# Reading a minibinder interface on carbon monoxide dehydrogenase subunit G

The target is carbon monoxide dehydrogenase subunit G from Actinomycetes, and the binder is a 63-residue minibinder. Every structure and every outcome below comes from computation, not from a laboratory measurement.

Target sequence: MRLIHTVSVEAAPDAVFALLSDVPTVASCMPGAALEGRDGDAWRGAVTIKVGPISAAYAGTVRFLEVDAEKRRLRVHASGADTHGSGDAEAEVSLEVVPDQDGAQLNLSTDLVIRGKIAQFGKGAIGAVSDKILQQFAQNLGNLLRQGGVEASPPPARRPPRPPPRPGHPVSSTQWC

Starting binder sequence: SKEGFKESMLKLYKEIIDEYPDEQREILIERNGGKPSEEYTDKNVRKQILELIPMLTFIFFLQ

Structure prediction before any mutation:
Amino acid sequence: MRLIHTVSVEAAPDAVFALLSDVPTVASCMPGAALEGRDGDAWRGAVTIKVGPISAAYAGTVRFLEVDAEKRRLRVHASGADTHGSGDAEAEVSLEVVPDQDGAQLNLSTDLVIRGKIAQFGKGAIGAVSDKILQQFAQNLGNLLRQGGVEASPPPARRPPRPPPRPGHPVSSTQWC
Amino acid sequence: SKEGFKESMLKLYKEIIDEYPDEQREILIERNGGKPSEEYTDKNVRKQILELIPMLTFIFFLQ
């Protein structure tokens, strides 16, 4: 099945792309997500979520097919399975971040194949649930980036470092060269 | 904050699990020739919806 999503983020396009391409930082923001290792172009990881008496877990690999920071485009192949063997999935996700007024727009196209019990979901339900998750993520991402919650954490690759202000200070200390 | 980010995502997951069981049950009944089944209990349908969430999180966000 193919899923198409368009969501808005109230933050600069380059900041949005930098965060979305930072796998460890995104994983640290998502409930139950854990990275288990990296093997060349692939990341291994899992997501475990518990809500009351029910829980579910998914584990798999993600392989980068294309990363273009100049065009703010990502393509990935993802595959994995539910840890109890109730289903598996394979996906190719294409993501682009474009300017939209004072913020950004995320354009996602996902080719998804699902097998097992989880394939009993309809495309409409999968699309609707995916849209809700993506909309909330985009809102949270905009809030995080505008409030400066990530500005000090990720390297400021898109902001040149300012020299430390030392007005009227003699250069008697060389701790900084 | 990242904790706030994570908390709001988890709140949404709980809302999804509460919102979609009736719609999903109707789809399952239709595929079963219009007949309900003991497999379409509220707990089982909510578990199915929950199983979708880690998969989608992995696919969309661990990239």

The binder meets the target with two helices and a short tail. Helix 1 runs beside the target's long helix, from about Gln120 to Leu144, and reaches the loop at Met30 and Pro31. Helix 2 lies between that long helix and the target's strands, where Val47, Ile49, Ala56, Ala57 and Tyr58 offer a mostly greasy surface. Polar spots are scattered around it, among them the target's Lys132, Asn140 and the backbone of Ser55. Each candidate below changes the running best, and the edits always belong to the binder.

1. Take p.Phe60Leu with p.Leu62Asn, near the end of the binder. Phe60, on helix 2, rests against the target's Leu108, Thr110, Ser130 and Leu134; Leu62, in the tail, covers Ala27. Would swapping the running best for this double variant improve our hit against the target? No, it is a predicted setback, and the starting design remains the running best. Leu60 keeps only Ser130 and Leu134, while Asn62 grazes Ala27, Val47 and Val62. Lost greasy surface is a likely reason, though the pair hides which edit matters.

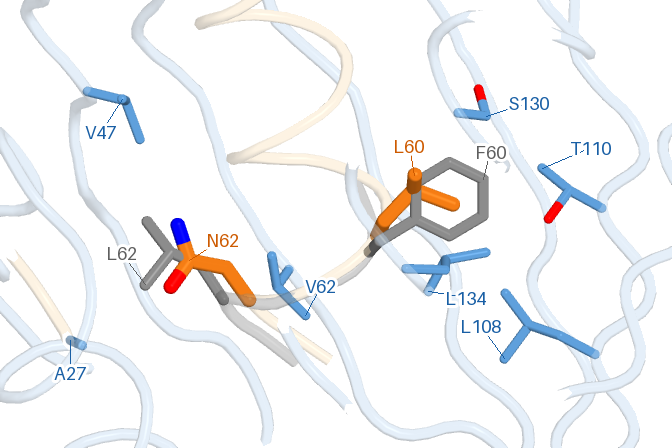
Close-up of p.Phe60Leu and p.Leu62Asn, with the old side chains gray, the new ones orange and target residues including Ala27, Leu108, Thr110 and Leu134 blue. The close-ups each come from a single predicted structure, whose polar contacts are dashed; the text goes by what most predictions agree on, which may be fewer bonds.

2. Now p.Gln48Leu, on helix 2. Gln48 hydrogen-bonds the target's Gln120 and lies against Phe121. Say what the edit does to the interaction with the target. Nothing notable is predicted; the interaction holds, and the running best is unchanged. Leu48 gives up the hydrogen bond but touches Lys117 and Phe121. Greasy contact probably makes up for the lost polar one.

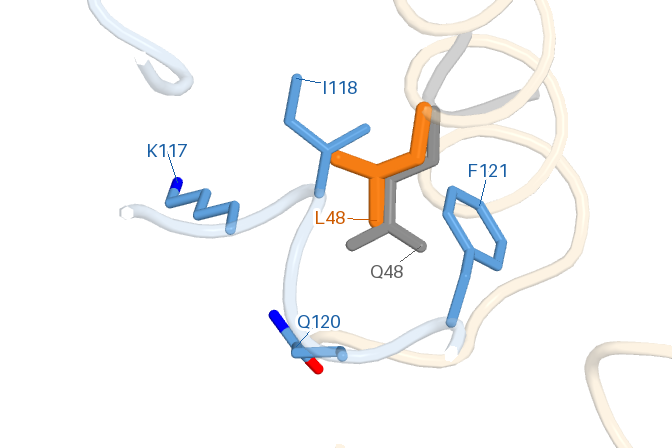
Close-up of p.Gln48Leu beside the target's Lys117, Ile118, Gln120 and Phe121.

3. Next is p.Leu52Gln, also on helix 2. Leu52 sits against three greasy target residues, Phe121, Ile126 and Val129. Might this variant be expected to bind the target more poorly? No; better binding is predicted, and the candidate becomes the running best. Yet Gln52 keeps only the Phe121 contact, so the visible contacts do not explain the gain.

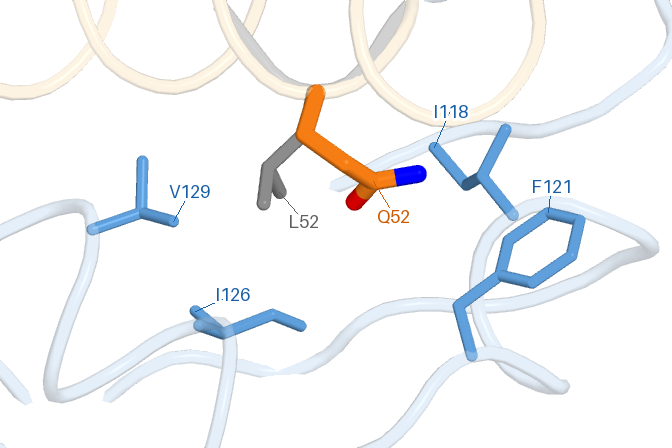
Close-up of p.Leu52Gln beside the target's Ile118, Phe121, Ile126 and Val129.

4. Consider p.Glu19Ala with p.Phe60Val. Glu19, on helix 1, forms a salt bridge with the target's Lys132; Phe60 now lies against Thr110, Ser130 and Leu134. Is the pair deleterious to binding of the target? Yes, predictably so, and the running best stays. Ala19 has no lasting contact, and Val60 merely brushes Leu134. A lost charge pair and a smaller side chain could each contribute; the pair cannot separate them.

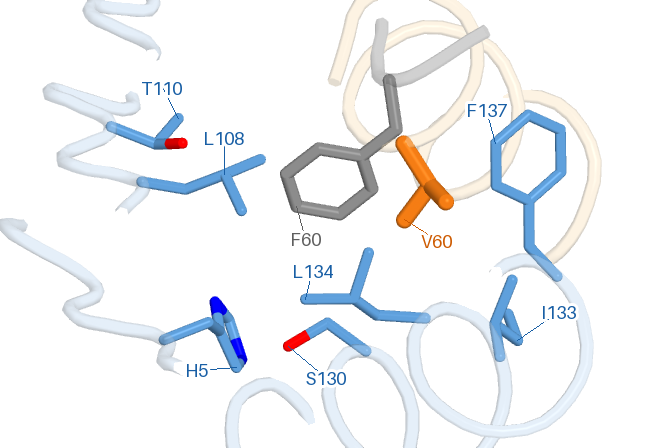
Close-up of p.Phe60Val with the target's Leu108, Thr110, Ser130 and Leu134 among the residues drawn.

5. This candidate joins p.Ser8Met on helix 1 to p.Lys47Phe on helix 2. Ser8 hydrogen-bonds the target's Asn140. Lys47 lies against Ile54, and its side chain hydrogen-bonds the backbone of Ser55. Would the swap improve our hit? No, it is a large predicted setback, and the running best is kept. Met8 only skims Gln136 and Asn140, and Phe47 only skims Ser55. Neither new side chain can replace the old hydrogen bond, which may be why, but the two losses arrive together.

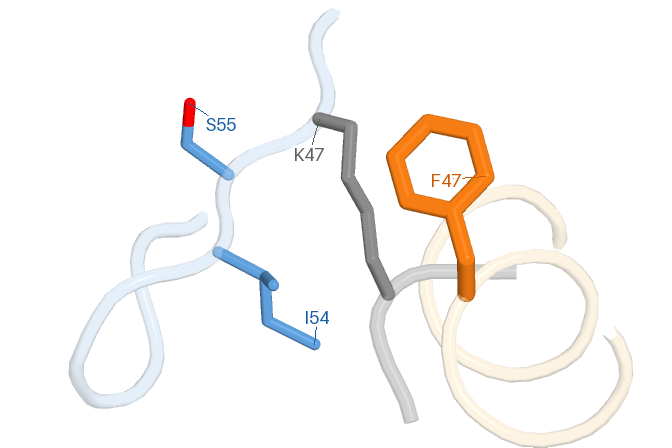
Close-up of p.Lys47Phe beside the target's Ile54 and Ser55.

6. Two prolines change here: p.Pro21Val on helix 1 and p.Pro54Thr on helix 2. Pro21 has no lasting target contact, whereas Pro54 touches Val47, Ile49, Ala56, Ala57 and Tyr58. Say what the pair does to the interaction. It is predicted to tighten it, and this candidate becomes the running best. Val21 still makes no lasting contact, and Thr54 meets the same five residues. The contacts at these positions therefore explain little. Valine may suit helix 1 better than proline, but the edits are not isolated.

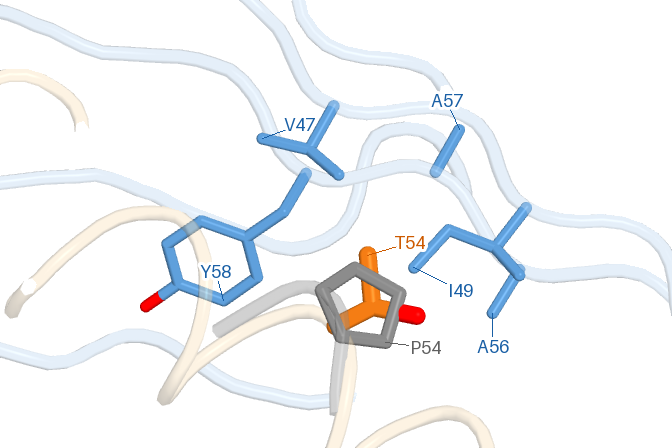
Close-up of p.Pro54Thr beside the target's Val47, Ile49, Ala56, Ala57 and Tyr58.

7. What of p.Thr54Pro, which restores the earlier proline, together with p.Leu62Phe? Thr54 has the five contacts just described; Leu62 touches the target's Ala27, Gly45, Ala46 and Val47. Might this variant be expected to bind more poorly? No; predicted binding is similar, and the running best stands. Pro54 loses Tyr58, while Phe62 reaches Ala33, Ala34, Leu35, Gly45, Val47 and Val62. The larger ring finds more greasy neighbors, apparently without a net benefit.

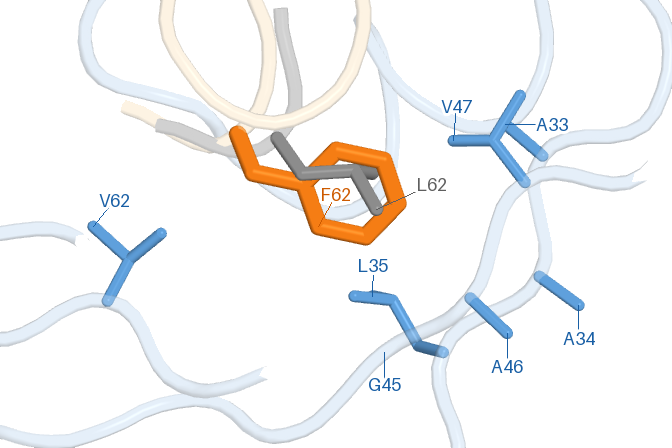
Close-up of p.Leu62Phe with the target's Ala33, Ala34, Leu35, Val47 and Val62 among the residues drawn.

8. The edit p.Lys43Gly falls near the start of helix 2, where Lys43 lies against the target's Pro53 and Ile54. Is it deleterious to binding of the target? No, the prediction is neutral, and the running best does not change. Gly43 has no side chain and only grazes Ile54, which suggests that the lysine's contacts add little.

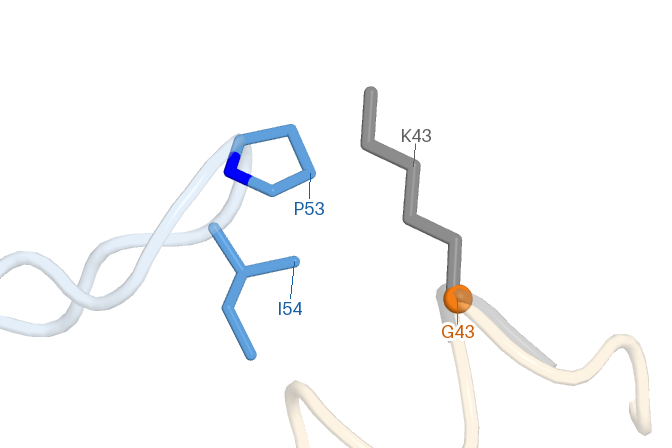
Close-up of p.Lys43Gly beside the target's Pro53 and Ile54.

9. On helix 1, p.Phe5Met is paired with p.Tyr20Lys. Phe5 touches the target's Cys29, Phe137, Asn140 and Leu144, and its backbone hydrogen-bonds Asn140. Tyr20 rests on Ala125 and Val129. Would swapping in this variant improve our hit? No, the model calls it a lateral change, and the running best remains. Met5 keeps Cys29, Asn140 and Leu144 but not the backbone hydrogen bond; Lys20 has no lasting contact. Methionine is still long and greasy, which may soften the loss of the ring.

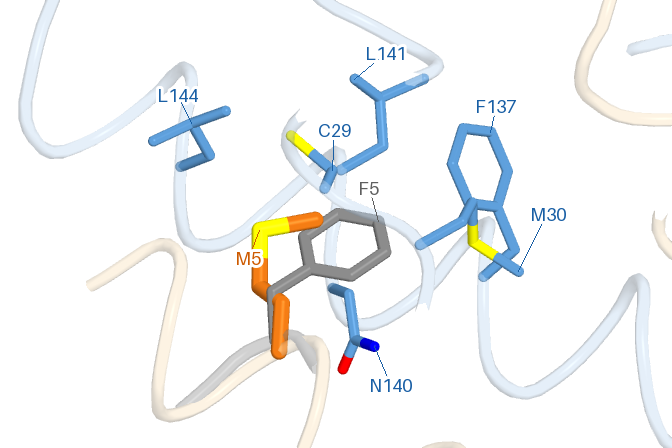
Close-up of p.Phe5Met with the target's Cys29, Phe137, Asn140 and Leu144 among the residues drawn.

10. Here p.Gln24Phe on helix 1 comes with p.Gln52Leu on helix 2, which returns position 52 to its original leucine. Gln24 touches the target's Phe121; Gln52 touches Phe121 and Ile126. Say what the pair does to the interaction. It is predicted to tighten it, and the candidate becomes the running best. Phe24 meets Phe121, Ala125 and Val129, while Leu52 meets Ile118, Ile126 and Val129. Two greasy side chains on a greasy patch offer a plausible reason, with the credit unresolved between them.

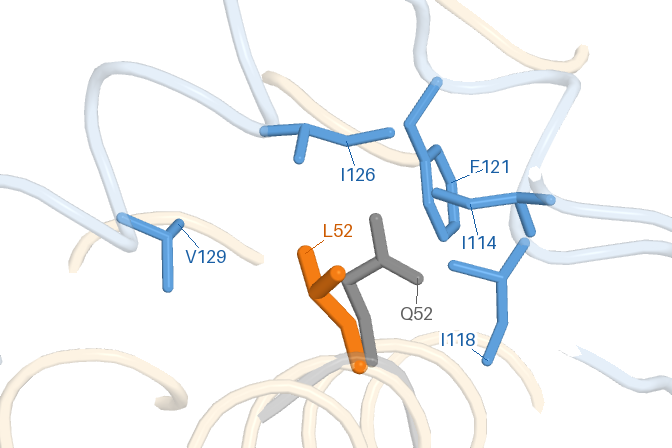
Close-up of p.Gln52Leu beside the target's Ile114, Ile118, Phe121, Ile126 and Val129.

11. Now p.Lys2Pro and p.Phe5Met, at the start of helix 1. Lys2 lies against the target's Cys29. Phe5 touches Cys29, Phe137, Asn140, Leu141 and Leu144, again with a backbone hydrogen bond to Asn140. Might poorer binding be expected? No; the prediction is similar binding, so the running best is retained. Pro2 still meets Cys29. Met5 gives up Leu141 and the backbone bond but keeps the other contacts, so enough greasy surface may remain.

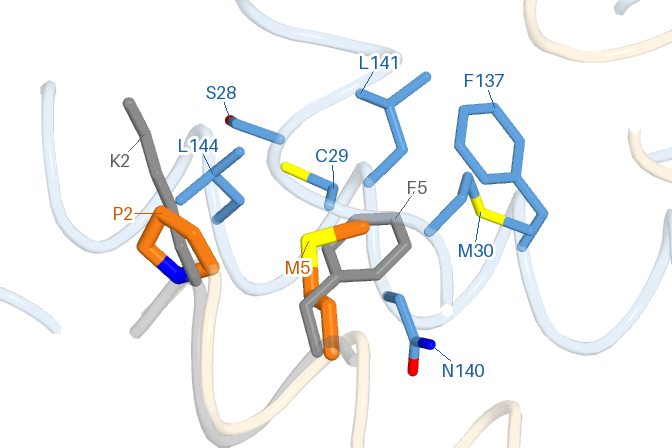
Close-up of p.Lys2Pro and p.Phe5Met with the target's Cys29, Phe137, Asn140 and Leu144 among the residues drawn.

12. This candidate trims two side chains, p.Leu12Ile on helix 1 and p.Phe60Leu on helix 2. Leu12 touches the target's Ile133 and Gln136; Phe60 touches Leu108, Thr110, Ser130 and Leu134. Is the pair deleterious? No, it is predicted to be neutral, and the running best holds its place. Ile12 keeps Gln136, and Leu60 keeps Thr110. Both replacements remain greasy, which may be enough despite the lost contacts.

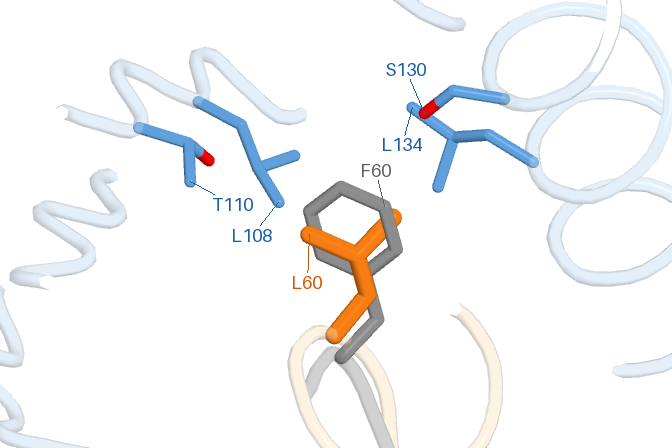
Close-up of p.Phe60Leu beside the target's Leu108, Thr110, Ser130 and Leu134.

13. Charge changes twice on helix 1, through p.Lys6Met and p.Glu19Lys. Lys6 lies against the target's Cys29 and Met30, and Glu19 has its salt bridge with Lys132. Would this swap improve our hit? No, a lateral change is predicted, and the running best stays. Met6 adds Pro31 to its contacts, while Lys19 now faces Lys132 with like charge. Greasy contact at position 6 might offset that repulsion, but the pair leaves this open.

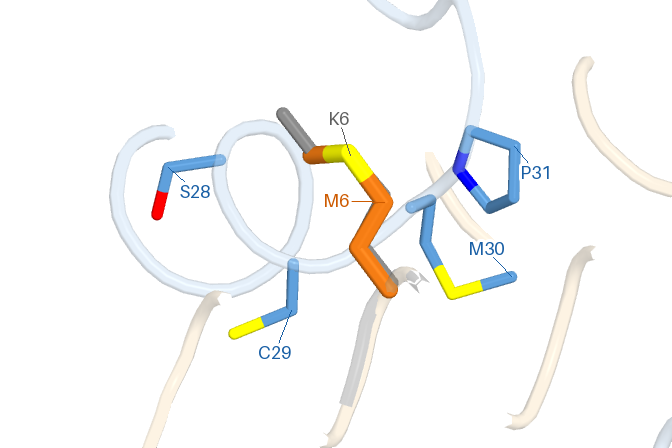
Close-up of p.Lys6Met beside the target's Ser28, Cys29, Met30 and Pro31.

14. Next come p.Tyr20Leu on helix 1 and p.Gln63His at the tail's last residue. Tyr20 rests on the target's Val129 and Lys132; Gln63 rests on Val76. Say what they do to the interaction. Nothing notable is predicted, and the running best is unchanged. Leu20 barely reaches Val129 and Lys132, while His63 touches Val62 as well as Val76. Position 20 seems to sit at a forgiving edge.

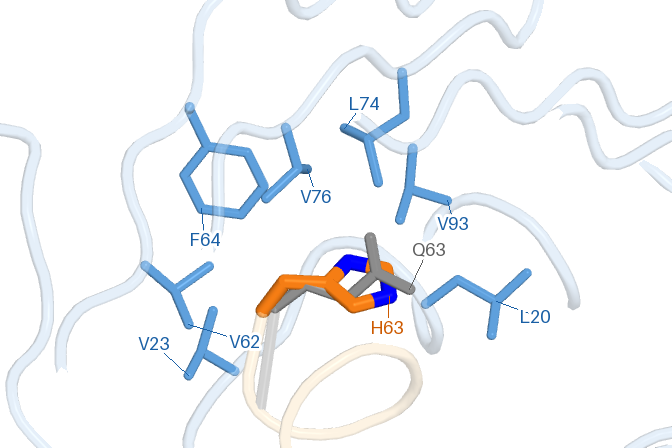
Close-up of p.Gln63His with the target's Val62, Phe64, Val76 and Val93 among the residues drawn.

15. Helix 1 changes again with p.Met9Ile and p.Ile27Tyr. Met9 touches the target's Met30, Pro31, Ile133, Gln136 and Phe137; Ile27 touches Phe121. Might this variant be expected to bind more poorly? Yes, poorer binding is predicted, and the running best is kept. Ile9 retains only Met30 and Pro31. The Tyr27 side chain hydrogen-bonds the backbone of Gln120 but loses Phe121. Isoleucine's shorter reach is a likely contributor, though Tyr27 may share the blame.

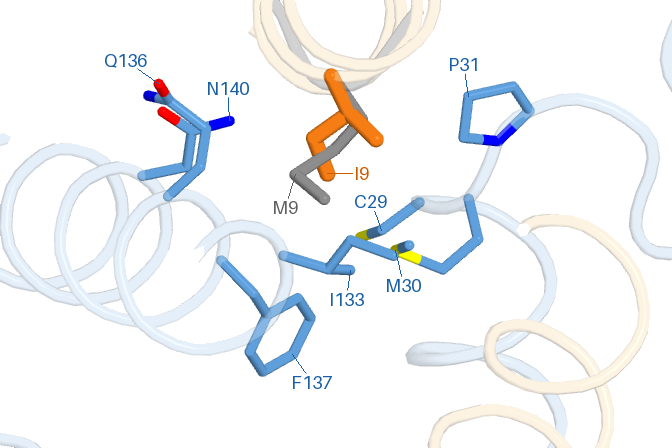
Close-up of p.Met9Ile with the target's Met30, Pro31, Ile133, Gln136 and Phe137 among the residues drawn.

16. Two acids enter with p.Leu56Glu on helix 2 and p.Gln63Asp in the tail. Leu56 lies against the target's Val129, Ser130 and Ile133; Gln63 lies against Val76. Is the pair deleterious to binding? Yes, according to the prediction, and the running best survives. The Glu56 side chain hydrogen-bonds the backbone of Ser130 but leaves Val129 and Ile133; Asp63 touches Val62 and Val76. Negative charge beside greasy residues probably costs more than it returns, at one site or both.

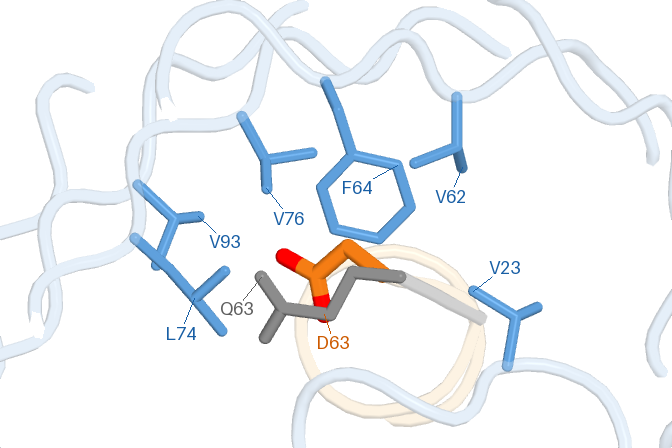
Close-up of p.Gln63Asp with the target's Val62, Phe64, Val76 and Val93 among the residues drawn.

17. Consider p.Leu12Ala on helix 1 with p.Thr54Pro on helix 2. Leu12 touches the target's Ile133 and Gln136; Thr54 touches Val47, Ala56, Ala57 and Tyr58. Would the swap improve our hit? No, it is another lateral change by prediction, and the running best stays. Ala12 still meets Gln136, and Pro54 trades Tyr58 for Ile49. Most of the contact at position 54 persists, which may be why little shifts.

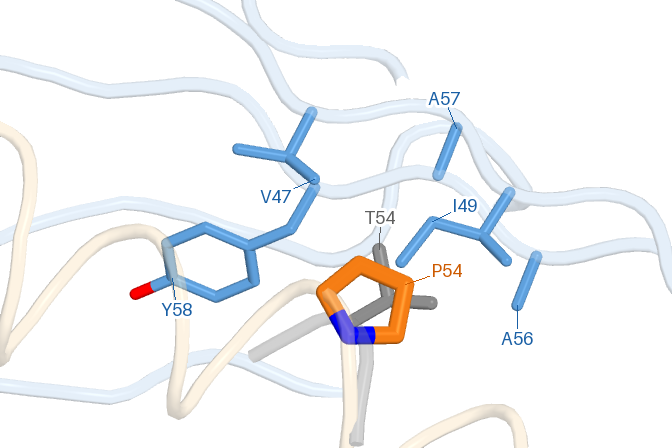
Close-up of p.Thr54Pro beside the target's Val47, Ile49, Ala56, Ala57 and Tyr58.

18. A single edit, p.Leu28Tyr, falls toward the end of helix 1, where Leu28 touches the target's Gln120 and Phe121. Say what it does to the interaction. It is predicted to loosen it, so the running best remains. Tyr28 keeps Gln120 but loses Phe121. The bulkier side chain, with its polar hydroxyl, may simply fit this spot less well.

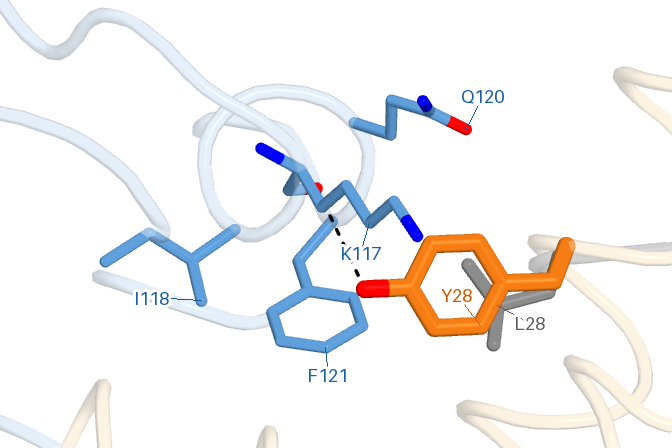
Close-up of p.Leu28Tyr beside the target's Lys117, Ile118, Gln120 and Phe121.

19. Last, p.Tyr13Ile on helix 1 joins p.Met55Leu on helix 2. Tyr13 touches the target's Pro31, Ile49 and Ile133; Met55 touches Tyr58, Ala89 and Ile114. Might poorer binding be expected? No; similar binding is predicted, and the running best is unchanged. Ile13 only skims Pro31, Ile49 and Val51, while Leu55 keeps all three old contacts and gains Ile118. One greasy residue replaces another at position 55, so a small effect there is unsurprising.

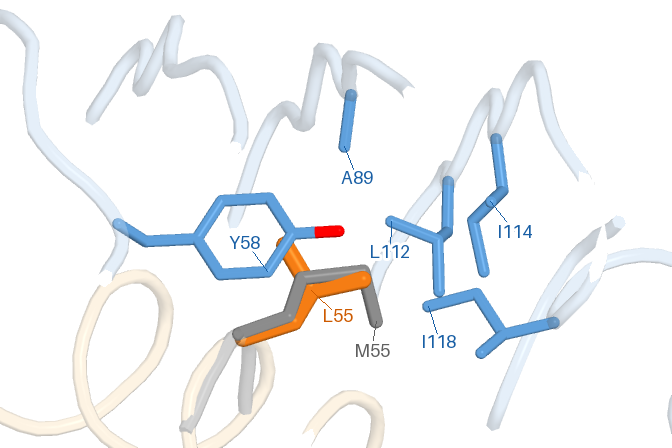
Close-up of p.Met55Leu beside the target's Tyr58, Ala89, Leu112, Ile114 and Ile118.

The overall best is therefore the candidate from paragraph 10. It differs from the start by p.Pro21Val, p.Gln24Phe and p.Pro54Thr, with Leu52 restored, and is predicted to be far better than the starting design. Whether it binds in reality is unknown.

Final binder sequence: SKEGFKESMLKLYKEIIDEYVDEFREILIERNGGKPSEEYTDKNVRKQILELITMLTFIFFLQ

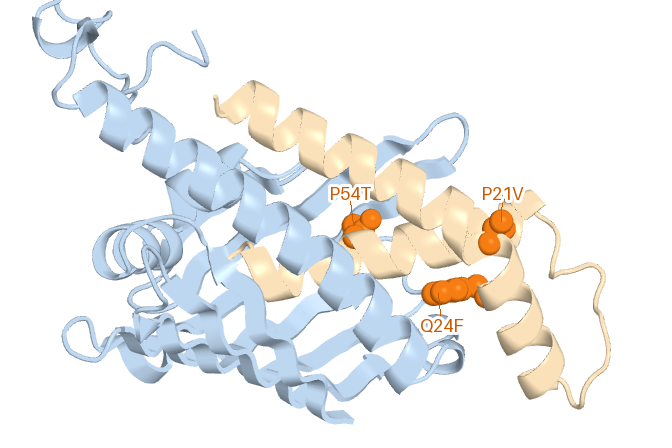
The whole final complex, with the target pale blue, the binder pale orange and the side chains that differ from the start shown as orange spheres.

What, then, does this target want from a binder? The predictions favor greasy side chains facing its long helix. Phe24 and Leu52 work together against the stretch from Ile118 to Val129, although Gln52 also did well while position 24 was glutamine. Leu28 deserves to stay, since tyrosine alone weakened the prediction there. Met9 and Leu56 look worth keeping long and greasy, with the caution that their replacements were tested only in pairs.

Polar contacts matter selectively. Ser8 and Lys47 are best left alone, because losing both hydrogen bonds together brought the steepest predicted drop. The salt bridge from Glu19 to the target's Lys132 looks sensible but not essential, since a reversed charge was tolerated in one pairing.

Other positions are more forgiving. Position 5 accepts phenylalanine or methionine, position 12 accepts smaller greasy residues, and positions 20, 43 and 48 tolerate quite different side chains. Position 54 takes threonine or proline, and position 60 can be leucine in some company. What the predictions advise against is putting acids beside the greasy surface, trading away both anchoring hydrogen bonds, or judging a design by its number of contacts alone.